Side-chain replacements in a minibinder against a Streptomyces STAS domain-containing protein

The target, a STAS domain-containing protein from Streptomyces: METRSPREDGQPSPARVRPGGPAPLLLQTVHEHRPGLGGISVLKARGTVDASNARLFSEALAEHVAHAGQAGEHPLLDLSEAYLACADAVRSLDRATGALAHTGRALSVVQPRPHVREALTSAGLPGIRVHATLASALDALTSREPPRERAYQPAYEPARPDPGGLG

The starting binder, 81 residues long: GLADRYRRITFILILGEGSDADFEPLRVDVLVPLDSDVPLLRARATVRRRDGSVEVRDVTVDRDAVESWFDDAEELAALFR

A model of the two together, with the target as the first chain:
């Protein structure tokens, strides 16, 4: 009696994806308005960015950045539940944010894991700003002058309070 | 002023190479009213099938389910099974 089949042992089927396939990457974007700061757009990622999904991640991130620019919102990326498993993932961030740097804007990256934070800081990507917390990112945005499209009027504006650095 | 009466939530599910699903990526856009606790929400789901076609569905989803989709990719993917 000869057993030529792999004795598999009944590797149980994982609930929702194929065994041995790449784990899913889930992205959630929430748009919010904050008094004194204006609109923000927060993309949160859960999962691992690796070679199998880095291009789609970069495309989704570039769309996030472009949409925020068109809406006059500050784009943020929350990486607190994400891993960047390869150099391609760092390049995905660079690729997705290059247009921001060209326009003098940046993607605020919040809560990256320590190795990701070190890689992003070391790469010096001109289109990102790295923060340990969401609060730190929001504080930095509040002290900068954002693009102002709503109700903008040049020197005719009456006594408008300028909260210093809040853009 | 302009008050935002809705929170827009967008989910994108990337299954990656090797998945046996017939789509990638799946996108779902949900408008959640800020001023009410309606239990059912309207969502628009967009999927690109492997053959390159794009399918769009307008669906009704439970508000509580939307709150859990970030933690449960299979429940989100089920919108297109």
């Amino acid at each position: 009696m000869e057993t030529r089949s792999p004795r598999e042992d009944g590797q149980p089927s994982p609930a929702r994806v194929r065994p041995g396939g790449p784990a899913p990457l889930l992205l959630q974007t929430v748009h919010e308005h904050r008094p004194g700061l204006g609109g923000i757009s927060v993309l949160k990622a859960r999962g691992t960015v690796d070679a199998s999904n880095a291009r789609l991640f970069s495309e989704a991130l570039a769309e996030h950045v472009a949409h925020a620019g068109q809406a006059g919102e500050h784009p943020l990326l929350d990486l607190s539940e994400a891993y960047l498993a390869c150099a391609d993932a760092v390049r995905s961030l660079d690729r997705a944010t290059g247009a921001l740097a060209h326009t003098g804007r940046a993607l605020s990256v919040v809560q990256p894991r320590p190795h990701v934070r070190e890689a992003l800081t070391s790469a010096g990507l001109p289109g990102i700003r790295v923060h340990a917390t969401l609060a730190s990112a929001l504080d930095a945005l509040t002290s900068r002058e954002p693009p102002r499209e709503r109700a903008y009027q040049p020197a005719y504006e009456p006594a408008r309070p300028d909260p210093g650095g809040l853009g | 002023g302009l008050a935002d009466r809705y929170r827009r939530i967008t989910f994108i599910l990337i299954l990656g190479e090797g998945s046996d699903a017939d789509f990638e990526p799946l996108r779902v856009d949900v408008l959640v009213p800020l001023d009410s606790d309606v239990p059912l929400l309207r969502a628009r789901a967009t999927v690109r099938r492997r053959d390159g076609s794009v399918e769009v569905r307008d669906v009704t989803v439970d508000r509580d389910a939307v709150e859990s989709w970030f933690d449960d990719a299979e429940e989100l993917a089920a919108l297109f099974r």

The binder's first strand pairs with a target strand through backbone hydrogen bonds to Leu25, Leu27, Thr29 and His31. On one side, the binder's second strand meets a target helix carrying Leu56 and Glu63. On the other, a binder loop bearing Phe70 and Asp71 lies against target Arg46 and its neighbours.

All structures and outcomes here come from prediction, not from an assay. Each variant is made from, and compared with, the best design so far, called the reference.

1. Leu76Tyr replaces a leucine in the binder's second helix that grazes target Leu26. This variant is predicted to bind less tightly than the reference. The tyrosine finds no lasting contact and the binder shifts, perhaps because the larger, more polar ring fits poorly where the leucine sat.

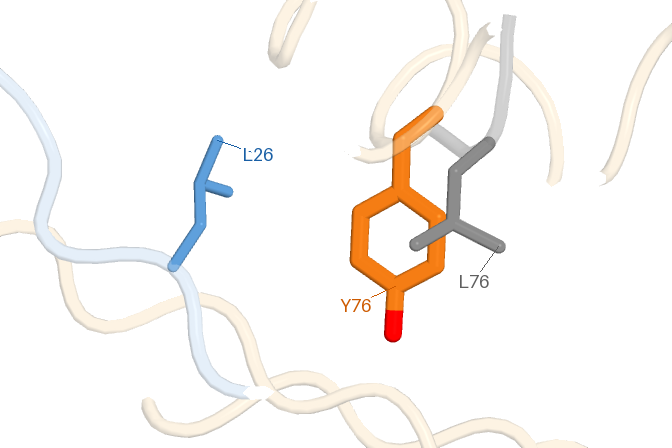
Leu76Tyr beside target Leu26, with the old side chain gray, the new one orange and the target blue. Dashes in these pictures mark polar contacts in a single prediction; the description keeps to bonds found in a majority of the models.

2. Arg7Phe changes a first-strand residue that rests against target Val30. The replacement likely disfavors complex formation. In a shifted pose, the phenylalanine keeps Val30 and also reaches target Glu32, an acidic neighbour that may suit a positive side chain better than a nonpolar ring.

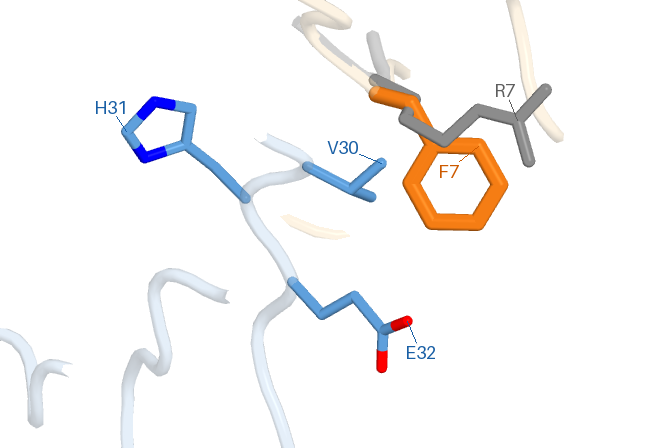
Arg7Phe with target Val30, His31 and Glu32.

3. Thr10Leu alters the middle of the first strand, where the backbone hydrogen-bonds to target Thr29. With this replacement, predicted affinity falls steeply. The binder can no longer be placed reliably, so there are no new contacts to read. Threonine's beta-branched side chain favors an extended backbone, and losing it may undermine the strand pairing.

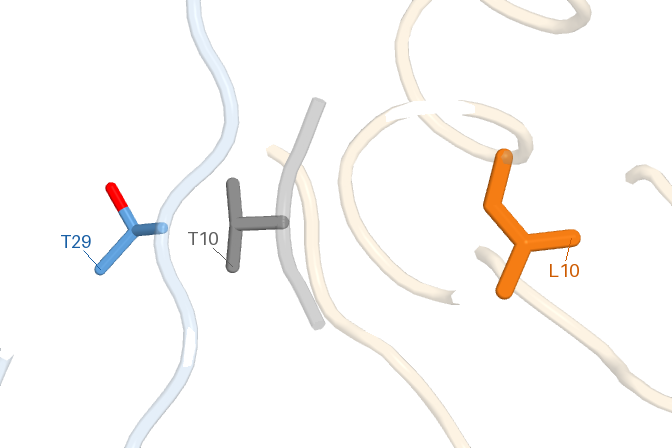
Thr10Leu laid onto the earlier design's pose, with target Thr29.

4. Pro39Asp puts an acid in a binder loop that has no stable contact with the target. It is expected to leave binding as is. Although the pose moves, the aspartate finds no partner either, which probably explains the tolerance.

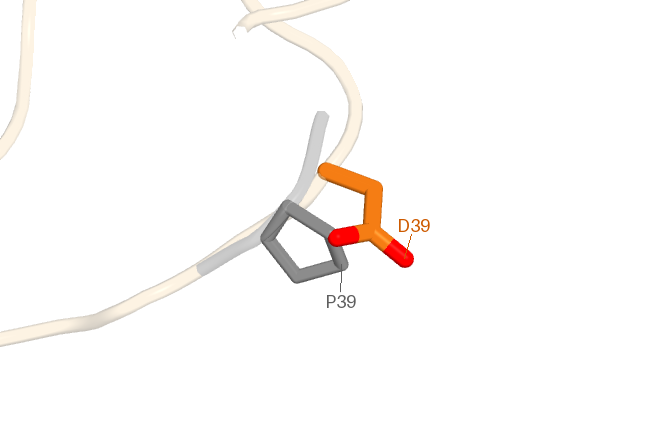
Pro39Asp, with no target residue near enough to draw.

5. Glu24Phe replaces a second-strand glutamate lying against target Leu56. The model suggests that this does not affect recognition of the target. The ring only brushes Leu56, while the binder repositions and its Glu17 gains a salt bridge to target Arg55. Lost packing and a new ion pair may offset each other.

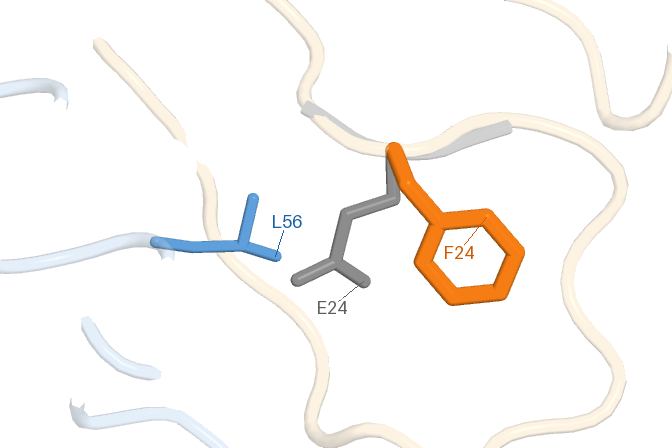
Glu24Phe with target Leu56, the old binder laid onto the new pose.

6. Trp69Ile changes a binder loop residue in glancing contact with target Leu26. The variant is computed to bind less tightly than the reference. The isoleucine holds no target contact, the pose changes, and binder Phe70 leaves target Leu26, Gln28 and Lys44. Those losses need not be the cause; a beta-branched residue may simply restrict this loop to an unhelpful shape.

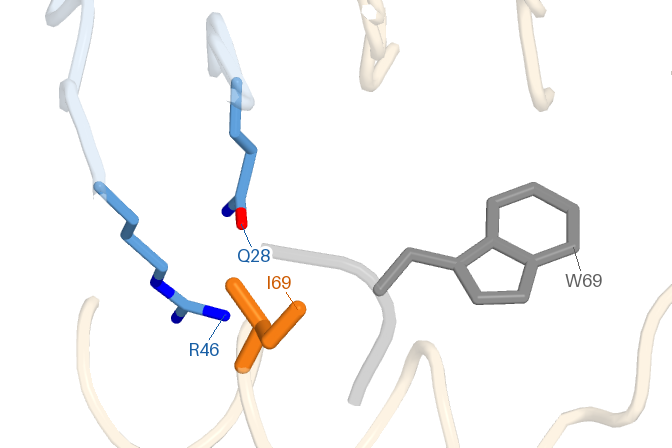
Trp69Ile with target Gln28 and Arg46, the old binder laid onto the new pose.

7. Leu15Arg comes at the end of the first strand, where leucine lightly touches target Pro22 and Pro24. It likely leaves complex formation unaffected. Arginine skims the same prolines, so there is probably little packing to lose. The binder also shifts and its Arg7 leaves target Val30, at no evident cost.

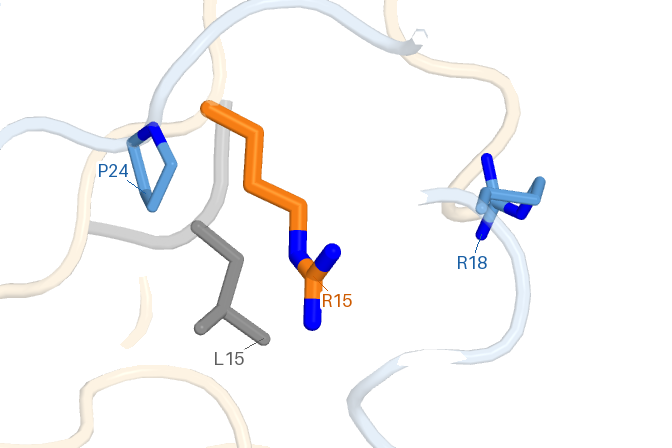
Leu15Arg with target Arg18 and Pro24.

8. Ile14Val trims a first-strand residue that pairs with the backbone of target Leu25 and nestles among Leu25, Leu27 and Leu56. Where this replacement is made, modelled affinity slips. Valine keeps all those partners, but the pose shifts and binder Glu24 comes off Leu56. One carbon shorter, valine presumably fills this hydrophobic patch less completely.

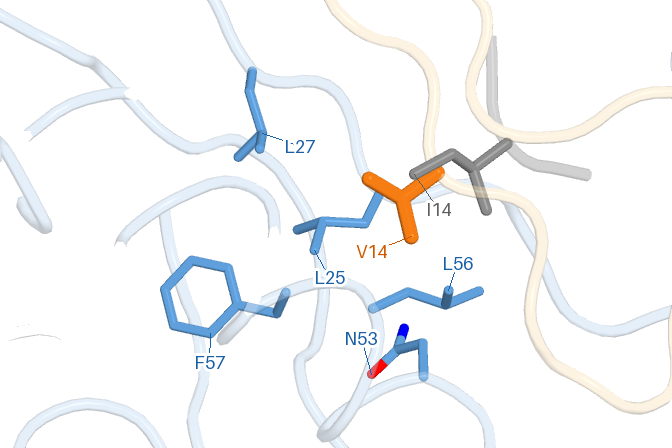
Ile14Val among target Leu25, Leu27, Asn53, Leu56 and Phe57.

9. Arg8Ser shortens a first-strand residue that lies against target His31 and bonds to its backbone. Binding is expected to stay as it is. Serine only grazes target Thr29, Val30 and His31. Elsewhere, binder Asp20 gains a salt bridge to target Arg18 and binder Phe70 loses target Ala45, so the changes may balance.

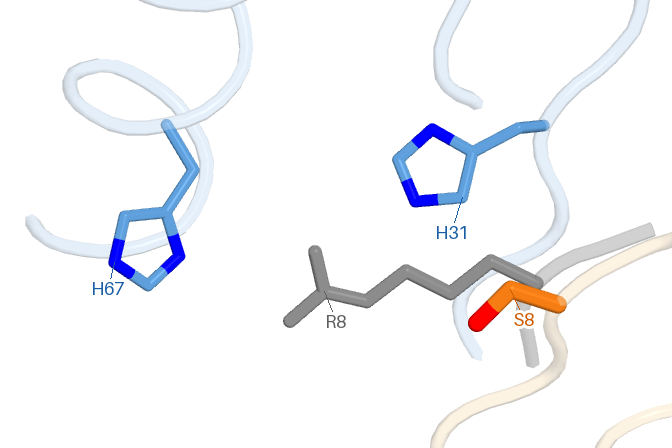
Arg8Ser with target His31 and His67.

10. Pro25Arg replaces a second-strand proline that has no lasting target contact. The model suggests that this enhances recognition, and the variant becomes the reference. In an adjusted pose, Arg25 forms salt bridges with target Glu59 and Glu63, binder Arg48 also pairs with Glu59, and binder Arg7 leaves target Val30. The charges match well, but the gain could equally come from removing proline, which lacks an amide hydrogen and sits awkwardly in strands.

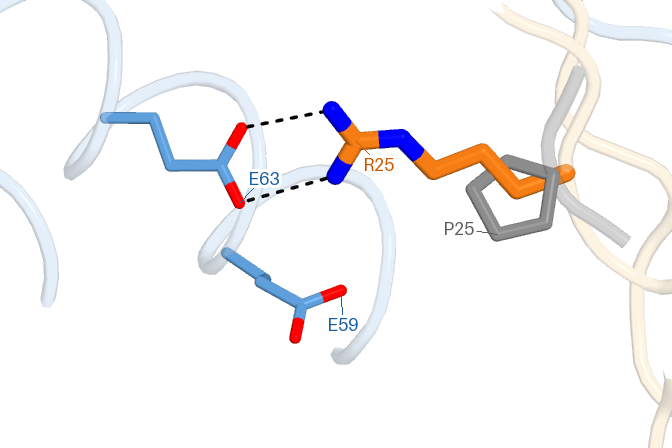
Pro25Arg with target Glu59 and Glu63.

11. Phe70Leu shrinks a binder loop residue that now contacts target Leu26, Leu27, Gln28, Lys44 and Arg46. Complex formation is likely unaffected. Leucine retains Leu26, Lys44 and Arg46, and its backbone hydrogen-bonds to Arg46, so the aromatic ring appears dispensable.

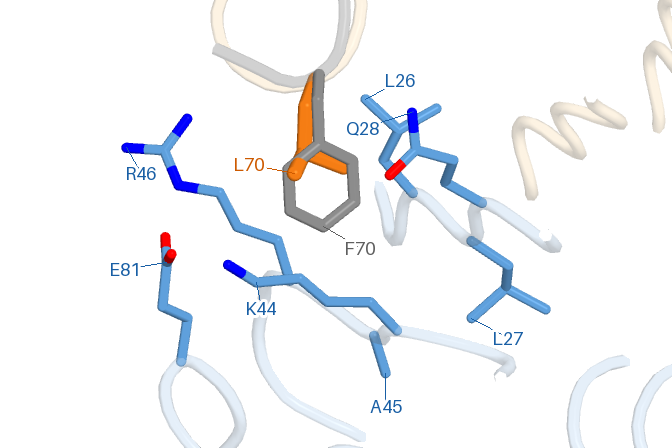
Phe70Leu with target Leu26, Gln28, Lys44, Arg46 and their neighbours.

12. Glu17Pro changes a binder loop residue whose backbone hydrogen-bonds to that of target Ser52. With proline here, predicted affinity is preserved. The hydrogen bond gives way to packing against Ser52, and that contact or a stiffer loop may make up the difference.

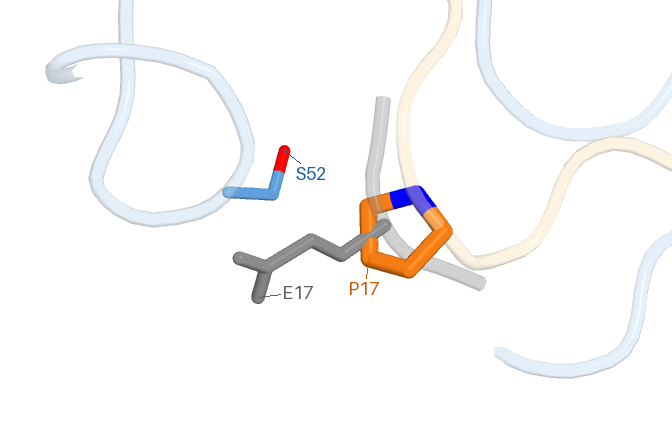
Glu17Pro with target Ser52, the old binder laid onto the new pose.

13. Glu24Asp shortens the second-strand acid resting on target Leu56. It is expected to leave binding unchanged. Aspartate still reaches Leu56, and since phenylalanine is also tolerated, this position seems to ask little of its side chain.

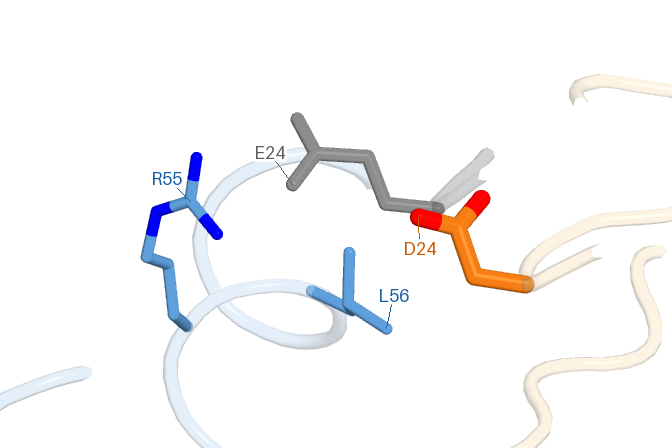
Glu24Asp with target Arg55 and Leu56.

14. Arg25Gln removes the binder charge that pairs with target Glu59 and Glu63. The model suggests no effect on recognition, and the reference keeps arginine. Glutamine makes neither salt bridge and merely brushes target Ala60. The earlier gain at this position therefore probably owes more to losing proline than to adding charge.

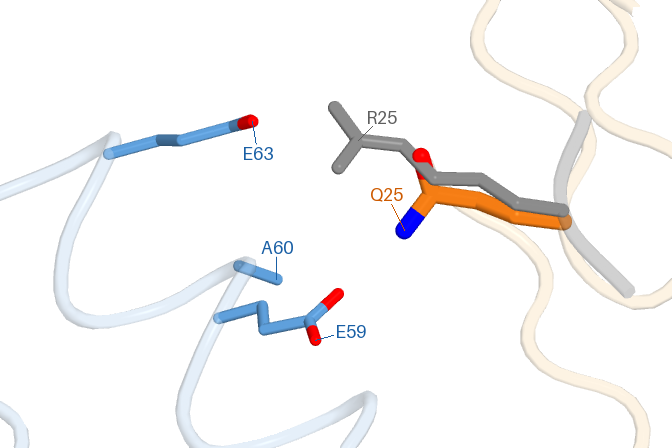
Arg25Gln with target Glu59, Ala60 and Glu63.

15. Ala78Met lengthens a second-helix residue with no persistent target contact. The variant is predicted to bind about as tightly as the reference. Methionine gains no stable partner, suggesting that the position lies outside the working interface.

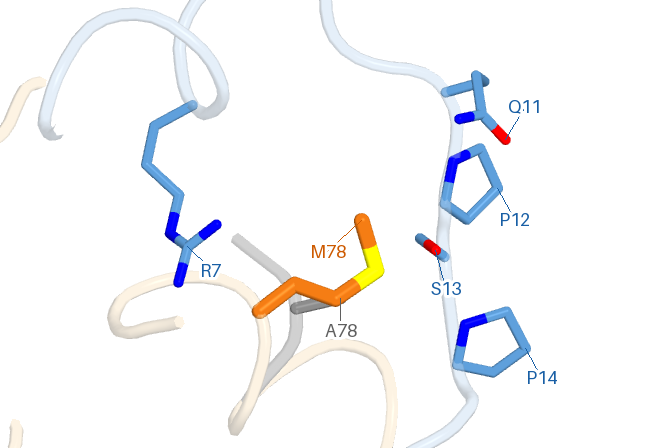
Ala78Met with target Arg7, Gln11, Pro12, Ser13 and Pro14.

16. Trp69Gly removes the binder loop side chain that grazes target Leu26. The variant is predicted to bind more tightly than the reference and takes its place. The glycine backbone hydrogen-bonds to target Arg46, and binder Arg8 gains a hydrogen bond to target His31. Binder Phe70 loses the same contacts as with Trp69Ile, so their loss cannot explain the opposite outcomes. Glycine plausibly allows a loop shape that the larger residues resist, though isoleucine was tried only with Pro25 still present.

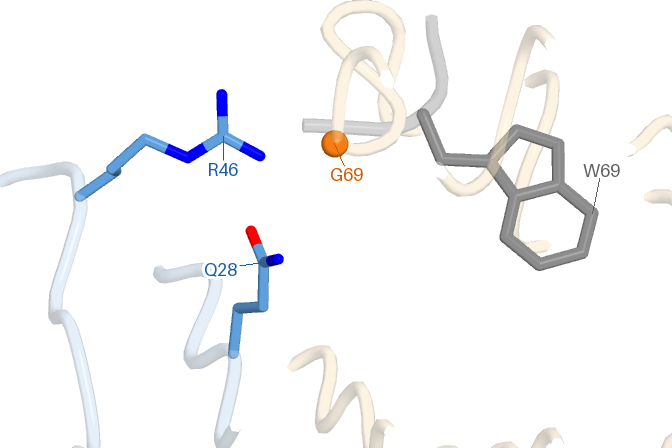
Trp69Gly with target Gln28 and Arg46, the old binder laid onto the new pose.

17. Leu15Asn puts a small polar residue at the end of the first strand, where leucine now sits against target Pro24. It likely leaves complex formation unaffected. Asparagine makes only light contact with target Pro24 and Leu56, while binder Leu13 settles onto Pro24 and may compensate.

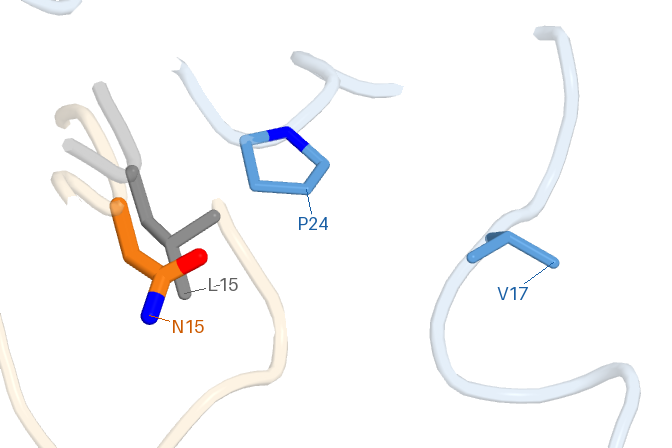
Leu15Asn with target Val17 and Pro24.

The best design carries Pro25Arg and Trp69Gly and is predicted to bind far better than the start, with a confidently modelled interface: GLADRYRRITFILILGEGSDADFERLRVDVLVPLDSDVPLLRARATVRRRDGSVEVRDVTVDRDAVESGFDDAEELAALFR

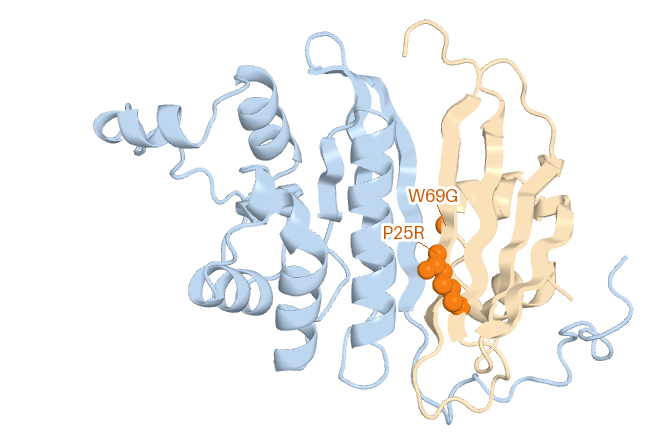
The final complex, with the target pale blue, the binder pale orange and the replaced positions, Pro25Arg and Trp69Gly, as orange spheres.

For this target, the predictions favor a binder strand whose positions 8, 10, 12 and 14 pair with the backbone of target His31, Thr29, Leu27 and Leu25. Along that binder strand, they strongly prefer threonine to leucine at position 10. They also prefer isoleucine to valine at 14, against the target's leucine patch, and arginine to phenylalanine at 7.

On the flanks, they favor avoiding proline at binder position 25, opposite target Glu59 and Glu63, where arginine and glutamine serve about equally. Near target Arg46, which pairs with binder Asp71, they favor glycine at 69 over tryptophan and disfavor isoleucine. Leucine is preferred to tyrosine at binder position 76. Binder positions 8, 15, 17, 24, 39, 70 and 78 accept the replacements tried with little predicted change. Overall, the predictions seem to reward a suitable backbone shape and a well-filled hydrophobic patch more than added bulk or charge.